Designing a nanobody against a Prochlorococcus annexin

The target is an annexin from Prochlorococcus, possibly a single domain of it: MKEMHNENNIMTSSAKKYNHYQNSSNKYSEFDKRKLRGKMNNLFNGSAEDKLKALNLAEELADKSTLPILRRGLKDMDPEIVELSASLIGKFK

The starting nanobody binder, numbered sequentially like the target: EVQLVESGGGLVQAGGSLGLSCSASGLTISAYVMGWYRQAPGKQREFVARIGLLGSTDYADTVKGRFTISRDNAKNTVYLQMNSLKPEDTAVYYCSSGYADRPHYWGQGTLVTVSS

The predicted pose of the binder on its target:
């Protein structure tokens, strides 16, 4: 069964003057990114639920510095973790 | 057993407001991207809103500025506040939980009818 997702209107207004200065790349400081990556690594030592939380955080952070964590997920014994990790890596093409 | 239970649907006049809730059991929502989807009669289910673990939100263009998704991890509950409702918002609304942009679990849905 294939999921049909309506992606045609998820394009948010990227031209809004108020948001140019405060876009996603400035949402997290380098200190915050480092702290979040540390949390993600610790979560990967835990349960399957912990690993999923780490992967969801990595997606939300949307930063190439999470690639090492995603590559760690590719080596997981749980097929769901592997598949999700691969999907997230693909988004950095 | 994972269950997502929506509530708050009903009949509302155009221009009105309605708040939906989604209570989760069998999973801890703090580990998931939570979302709302809707399906109008004769149409495909469409994305409405989602909220990430860090509180970032994303909305369909058709609801942006009118709908607000929020989460309360302590209550294991997700909310959708719908303002300035239009007849076109009439649909069954589904709560979802998933990973990134991939819904995995679904609720049964709650009907919202907006009359003119």
């Amino acid at each position: 069964m294939k999921e049909m997702h309506n992606e045609n209107n998820i394009m948010t207004s990227s031209a809004k003057k108020y948001n140019h200065y405060q876009n996603s790349s400035n949402k997290y400081s380098e200190f915050d990114k480092r702290k979040l990556r540390g949390k993600m690594n610790n979560l990967f030592n835990g349960s399957a639920e912990d690993k999923l939380k780490a992967l969801n955080l990595a997606e939300e952070l949307a930063d190439k510095s999470t690639l090492p964590i995603l590559r760690r997920g590719l080596k997981d014994m749980d097929p769901e973790i592997v598949e999700l990790s691969a999907s997230l890596i693909g988004k950095f093409k | 057993e994972v269950q997502l239970v929506e509530s708050g649907g009903g009949l509302v006049q155009a221009g009105g407001s309605l708040g939906l809730s989604c209570s989760a059991s069998g999973l801890t929502i703090s580990a998931y991207v939570m979302g709302w989807y809707r399906q109008a009669p004769g149409k495909q289910r469409e994305f409405v809103a989602r909220i990430g673990l860090l509180g970032s939100t994303d909305y369909a263009d058709t609801v942006k500025g009118r709908f607000t998704i929020s989460r309360d991890n302590a209550k294991n509950t997700v909310y959708l506040q719908m303002n300035s409702l239009k007849p076109e918002d009439t649909a069954v609304y589904y709560c979802s939980s998933g990973y990134a942009d991939r819904p995995h679990y679904w609720g049964q849905g709650t009907l919202v009818t907006v009359s003119s």

All structures and outcomes here are computed by a structural model and remain unverified by experiment.

1. Problem: Binder Leu54 in CDR2 packs against target Tyr28, Leu36, Leu57 and Glu60, while Tyr99 in CDR3 contacts target Leu52, Glu80 and Leu84. What follows from mutating leucine 54 to isoleucine and tyrosine 99 to serine? Solution: The prediction is about level, so the starting design stays. Ile54 keeps most of its packing, Ser99 only grazes the target, and binder Arg102 loses its salt bridge to target Glu83. The contacts do not explain why these losses cost so little.

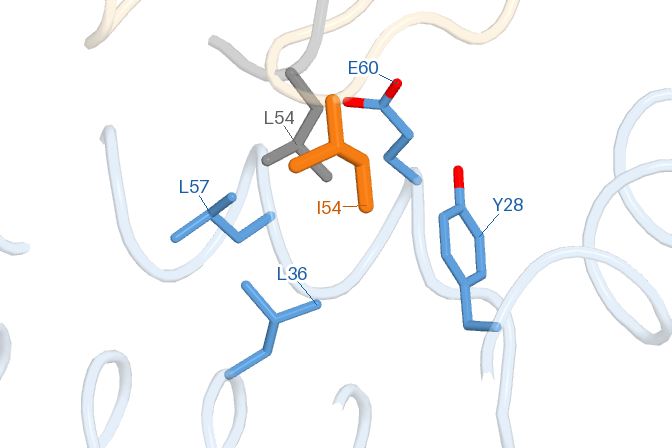
Leucine 54 to isoleucine near target Tyr28, Leu36, Leu57 and Glu60, with the old side chain gray, the new orange and the target blue. In every panel, a dashed line is a polar contact in that particular model; the description keeps to bonds found in a majority of the models.

2. Problem: In CDR2, Leu53 rests on target Lys53, Asn56 and Leu57, and Asp58 has no stable contact. How do leucine 53 to alanine and aspartate 58 to asparagine fare? Solution: The pair comes out ahead in the prediction and becomes the working design. Ala53 gives up the packing but keeps a backbone hydrogen bond to target Glu60, and Asn58 reaches target Tyr18. A smaller side chain and one less negative charge may let the loop settle better beside an acidic patch.

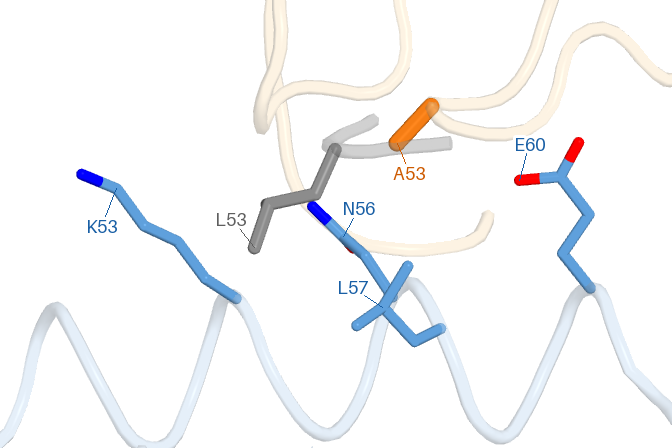
Leucine 53 to alanine near target Lys53, Asn56, Leu57 and Glu60.

3. Problem: Binder Ser56 hydrogen-bonds to target Glu60 through both backbone and side chain, near Leu54 and its largely hydrophobic contacts. What about leucine 54 to phenylalanine with serine 56 to leucine? Solution: This is far inferior by the score and is dropped. The model finds no reliable placement. Both residues grow and a hydroxyl disappears, which may spoil a close fit around the glutamate.

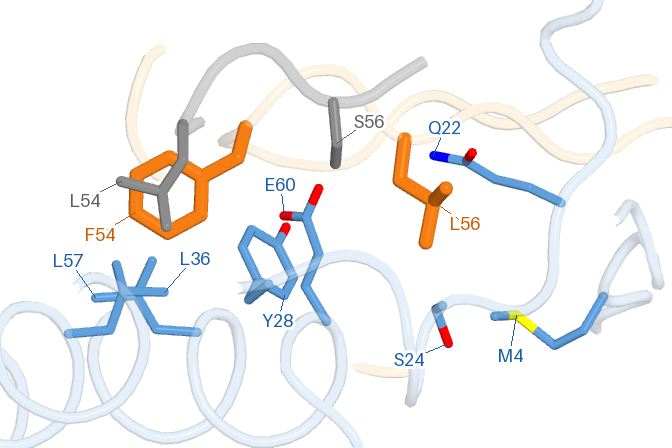
Leucine 54 to phenylalanine and serine 56 to leucine near target Tyr28, Leu36, Leu57 and Glu60.

4. Problem: In CDR2, Arg50 forms a salt bridge with target Glu59, and the Gly55 backbone bonds to target Glu60. What do arginine 50 to glutamine and glycine 55 to serine do? Solution: They are predicted to weaken binding and are discarded. Ser55 keeps the backbone bond, but Gln50 loses contact and binder Val33 leaves target Asn56. Removing the positive charge facing Glu59 is a plausible cause.

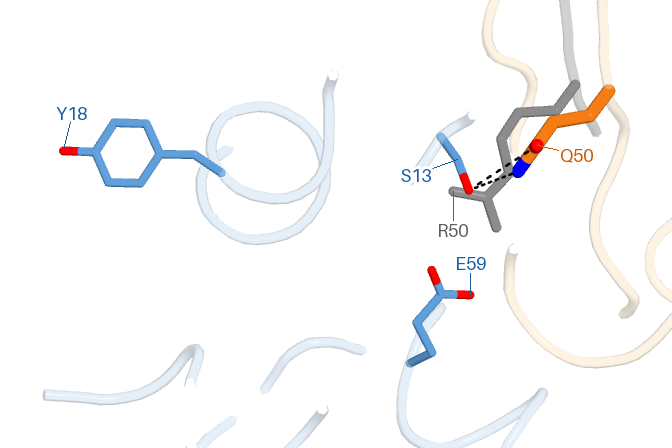
Arginine 50 to glutamine near target Tyr18 and Glu59.

5. Problem: Thr28 in CDR1 makes no lasting contact, and Gly52 in CDR2 only brushes target Glu60. How does the design respond to threonine 28 to serine and glycine 52 to arginine? Solution: It is superior by the score, and both mutations enter the working design. Ser28 remains unengaged. Arg52 lies against target Glu59 and Glu60 and takes over the Glu59 salt bridge from binder Arg50. Its long, positive side chain probably suits these neighbouring acids.

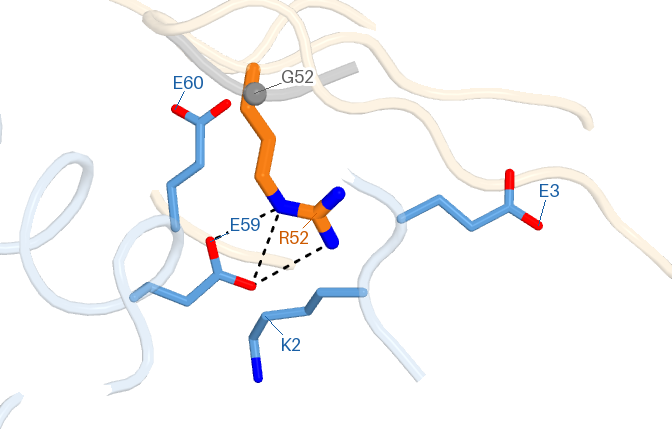
Glycine 52 to arginine near target Glu59 and Glu60.

6. Problem: Binder Ser56 bonds to target Glu60, while Arg102 in CDR3 pairs with target Glu83 and packs on Leu84. What results from serine 56 to alanine and arginine 102 to asparagine? Solution: The variant falls far behind in the prediction and is rejected. Ala56 lacks the side-chain hydrogen bond, Asn102 disengages, and binder Asp101 ends up near the like-charged target Glu59. These changes may add up, since losing the Arg102 salt bridge was tolerated in round 1.

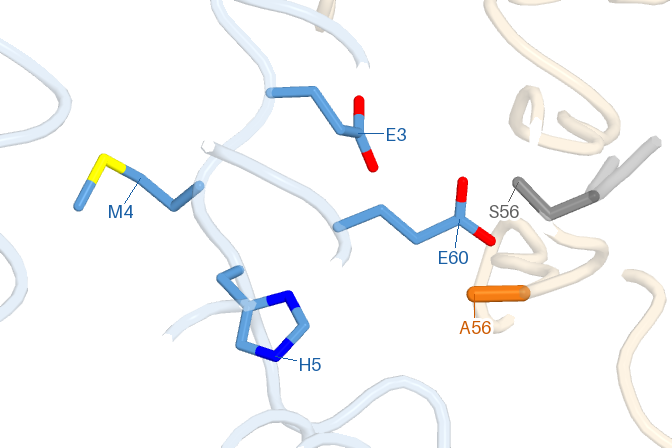
Serine 56 to alanine near target Glu60.

7. Problem: In CDR3, Tyr99 now packs on target Leu52 and Asn56, and His104 skims target Glu80. What comes of tyrosine 99 to phenylalanine and histidine 104 to arginine? Solution: The pair is predicted to strengthen binding and joins the working design. Phe99 extends its packing to target Glu49 and Lys53, and Arg104 forms a salt bridge with Glu80. The ring may seat better without its hydroxyl, while arginine offers more reach and a steadier charge than histidine. Either could account for the gain.

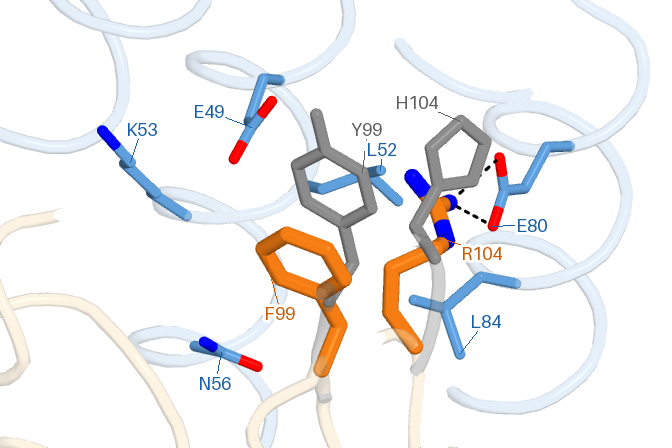
Tyrosine 99 to phenylalanine and histidine 104 to arginine near target Glu49, Leu52, Lys53, Asn56 and Glu80.

8. Problem: Binder Leu54 sits against target Tyr28, Leu36 and Leu57, and Phe99 against target Glu49, Leu52, Lys53 and Asn56. What happens with leucine 54 to glutamine and phenylalanine 99 to valine? Solution: The design is far inferior by the score and is set aside. No dependable complex emerges. A polar amide among hydrophobic residues, together with the missing ring, may undermine both loops.

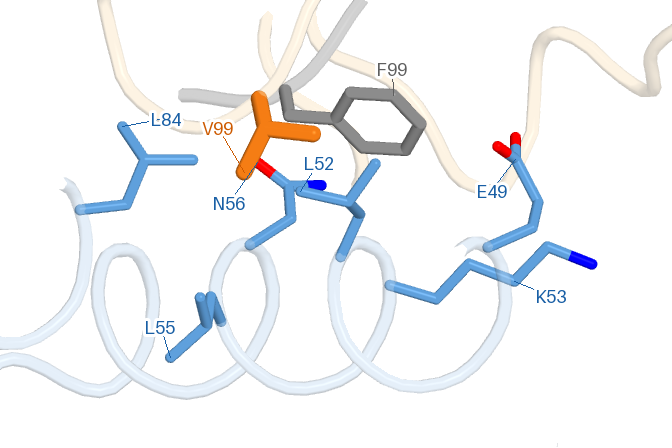
Phenylalanine 99 to valine near target Glu49, Leu52, Lys53 and Asn56.

9. Problem: The binder's Gly55 backbone bonds to target Glu60, and Phe99 lies on the helix bearing target Leu52. Where do glycine 55 to proline and phenylalanine 99 to tryptophan lead? Solution: They come out far behind in the prediction and are not kept. The pose is uncertain, so any reason is tentative: proline has no backbone NH to donate, and tryptophan may be too bulky.

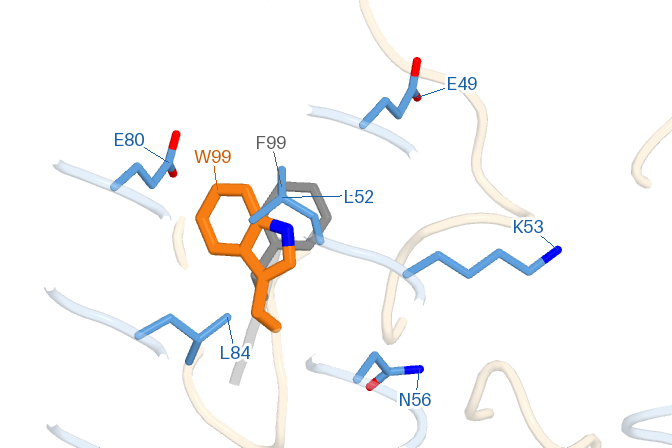
Phenylalanine 99 to tryptophan near target Glu49, Leu52, Lys53 and Asn56.

10. Problem: Binder Ala53 meets target Glu60 through its backbone, and Phe99 packs around target Leu52. What is the effect of alanine 53 to leucine with phenylalanine 99 to histidine? Solution: Predicted binding is essentially unchanged, and the working design stands. Leu53 regains its earlier packing, while His99 contacts target Leu52 and Leu84 and hydrogen-bonds to Asn56. These gains may offset contacts lost by binder Tyr32 and Gly98.

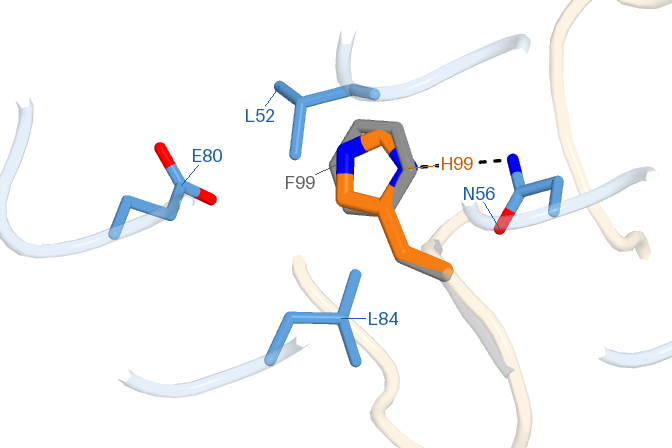
Phenylalanine 99 to histidine near target Leu52, Asn56 and Leu84, with the old binder overlaid on the new pose.

11. Problem: Binder Arg52 pairs with target Glu59, and Ala53 bonds to target Glu60. How do arginine 52 to glycine and alanine 53 to leucine compare? Solution: They are predicted to weaken binding greatly and are dropped. Leu53 packs as before, but Gly52 hardly reaches the target, and binder Tyr32 and Gly98 lose contacts. Since round 10 tolerated Leu53, the missing arginine is the likelier cause.

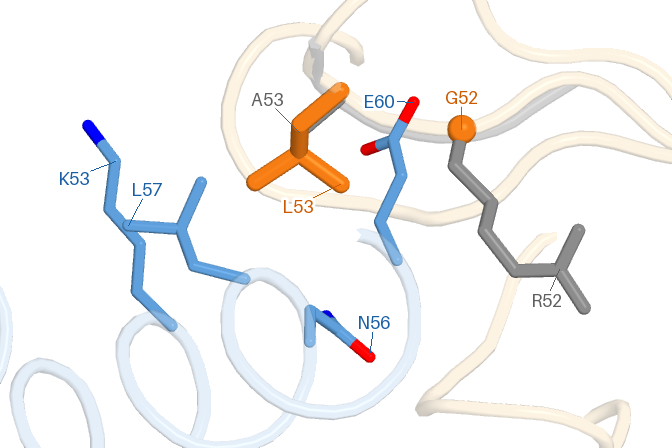
Alanine 53 to leucine and arginine 52 to glycine near target Lys53, Asn56, Leu57 and Glu60, with the old binder overlaid on the new pose.

12. Problem: Binder Arg52 covers target Glu59 and Glu60, and Phe99 spans target Glu49 to Asn56. What if the mutations are arginine 52 to glycine and phenylalanine 99 to asparagine? Solution: Far inferior by the score, the pair is rejected. Asn99 packs less widely but hydrogen-bonds to target Asn56, and binder Arg50 reclaims Glu59. That salt bridge apparently cannot make up for losing both Arg52 and the ring.

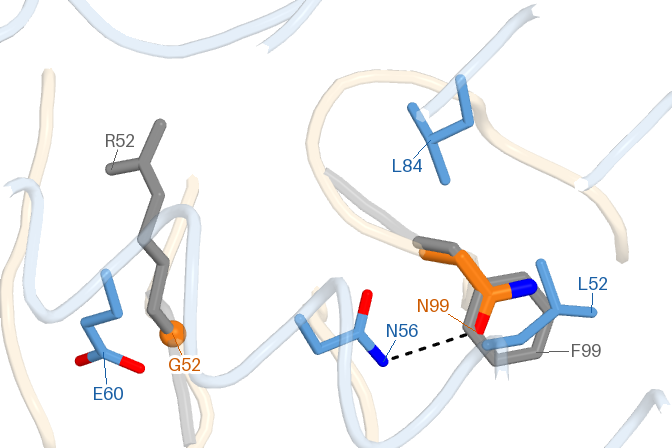
Phenylalanine 99 to asparagine and arginine 52 to glycine near target Leu52, Asn56 and Glu60, with the old binder overlaid on the new pose.

13. Problem: Tyr32 in CDR1 hydrogen-bonds to target Glu49 and leans on Lys53, while binder Gly55 bonds to target Glu60. What follows from tyrosine 32 to proline and glycine 55 to serine? Solution: The result lands far behind in the prediction and is discarded. Ser55 keeps its bond, but Pro32 loses contact, and binder Ala31 and Gly98 lose their backbone bonds to target Asn56. Proline may distort CDR1, though Ser55 also appeared in the round 4 setback.

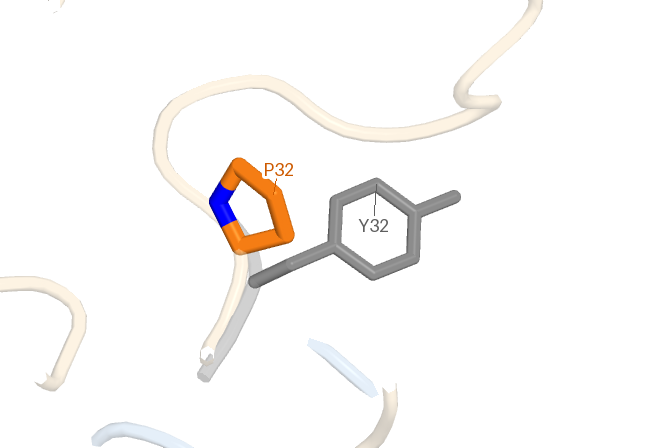
Tyrosine 32 to proline, with the old binder overlaid on the new pose and no target residue near enough to draw.

14. Problem: Binder Arg52 engages target Glu59, and Phe99 rests against target Leu52 and its neighbours. How do arginine 52 to asparagine and phenylalanine 99 to leucine perform? Solution: They are far inferior by the score, leaving the working design in place. The model cannot settle on a pose. Asparagine lacks arginine's charge and reach, and leucine may be a poor substitute for a flat ring.

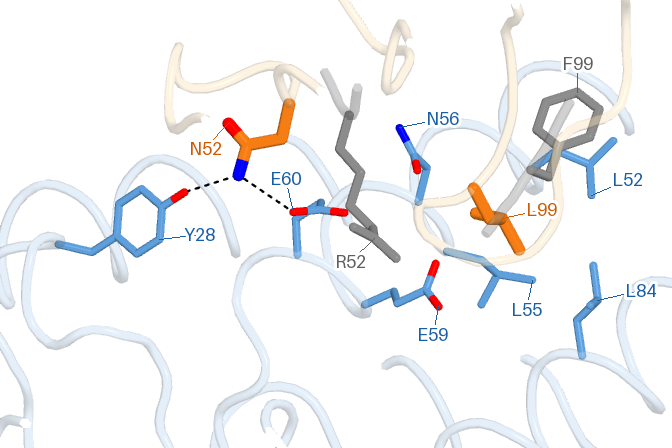
Phenylalanine 99 to leucine and arginine 52 to asparagine near target Leu52, Asn56, Glu59 and Glu60.

15. Problem: Binder Phe99 packs across target Glu49, Leu52, Lys53 and Asn56, and Arg104 pairs with target Glu80. What do phenylalanine 99 to valine and arginine 104 to leucine bring? Solution: The pair is predicted to weaken binding and is not adopted. Val99 picks up target Leu84 but misses Glu49 and Lys53, and uncharged Leu104 only grazes Glu80. Both contact gains of round 7 vanish, which probably explains the decline.

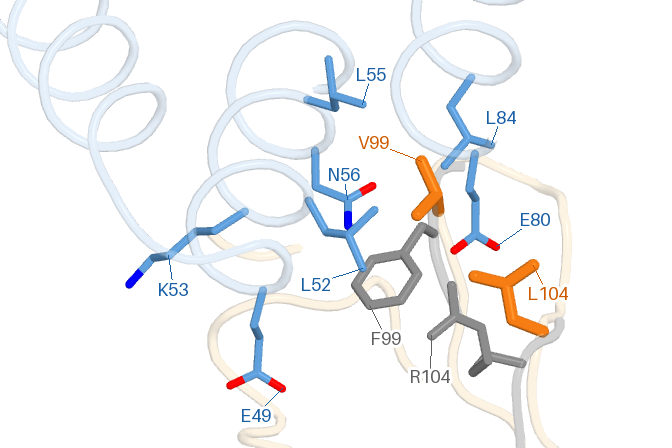
Phenylalanine 99 to valine and arginine 104 to leucine near target Glu49, Leu52, Lys53, Glu80 and Leu84.

16. Problem: Binder Arg52 and Ala53 face target Glu59 and Glu60. What is expected of arginine 52 to serine with alanine 53 to leucine? Solution: This variant comes out far behind in the prediction and is dropped. Ser52 hydrogen-bonds to target Glu60 and Leu53 packs on target Asn56 and Leu57, but binder positions 53, 55 and 56 lose their backbone bonds to Glu60. A short hydroxyl side chain seems unable to hold the loop as arginine does.

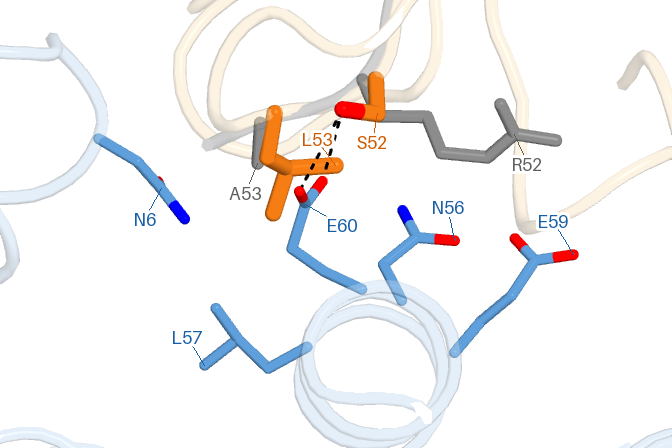
Alanine 53 to leucine and arginine 52 to serine near target Asn56, Leu57, Glu59 and Glu60.

17. Problem: In CDR3, the Gly98 backbone bonds to target Asn56, and Tyr105 lightly touches target Glu49. What results from glycine 98 to leucine and tyrosine 105 to aspartate? Solution: They are predicted to weaken binding sharply and are rejected. Leu98 loses the bond, Asp105 makes no stable contact, and binder Phe99 loses most of its packing. Leucine may crowd the loop, and aspartate may be repelled by Glu49.

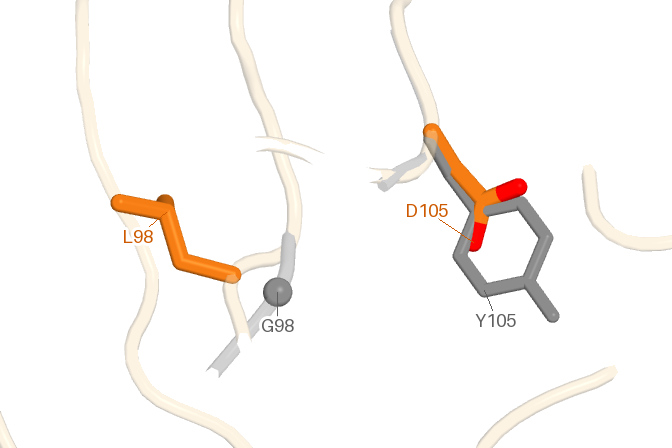
Glycine 98 to leucine and tyrosine 105 to aspartate, with the old binder overlaid on the new pose and no target residue near enough to draw.

The best design comes from round 7 and carries Ser28, Arg52, Ala53, Asn58, Phe99 and Arg104. It is far superior to the start by the score, and its interface is predicted with confidence.

Its sequence is: EVQLVESGGGLVQAGGSLGLSCSASGLSISAYVMGWYRQAPGKQREFVARIRALGSTNYADTVKGRFTISRDNAKNTVYLQMNSLKPEDTAVYYCSSGFADRPRYWGQGTLVTVSS

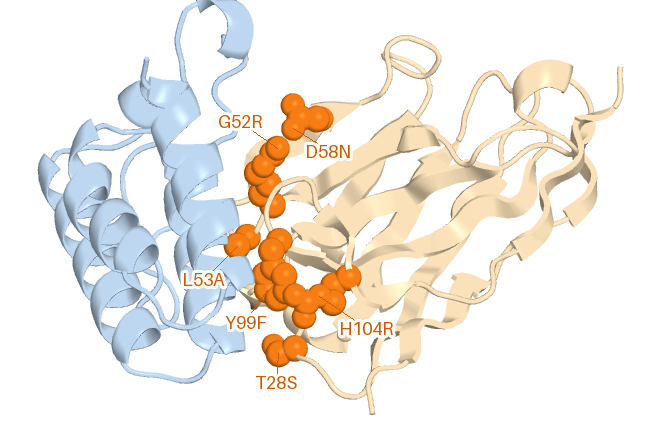
The final complex, with the target pale blue, the binder pale orange and the mutated side chains as orange spheres.

The predictions favor a binder that meets this target's glutamates with arginines: binder Arg52 at Glu59, Arg102 at Glu83 and Arg104 at Glu80. They also favor a compact CDR2 whose backbone at positions 53 to 56, helped by the Ser56 hydroxyl, surrounds target Glu60, with an aliphatic residue at 54 against target Tyr28, Leu36 and Leu57. Binder Ala31, Gly98 and Ala100 offer backbone bonds to target Asn56, while Tyr32 and Phe99 lay rings against target Glu49 and Lys53. Position 99 has some latitude, since serine and histidine each appeared in a level result.

Because mutations came in pairs, individual blame is uncertain. The clearest warning is against replacing Arg52, which always accompanied a large predicted loss. The predictions also disfavor variants with proline at 32 or 55, added bulk at 55 or 98, an aromatic or polar residue at 54, or no hydroxyl at 56.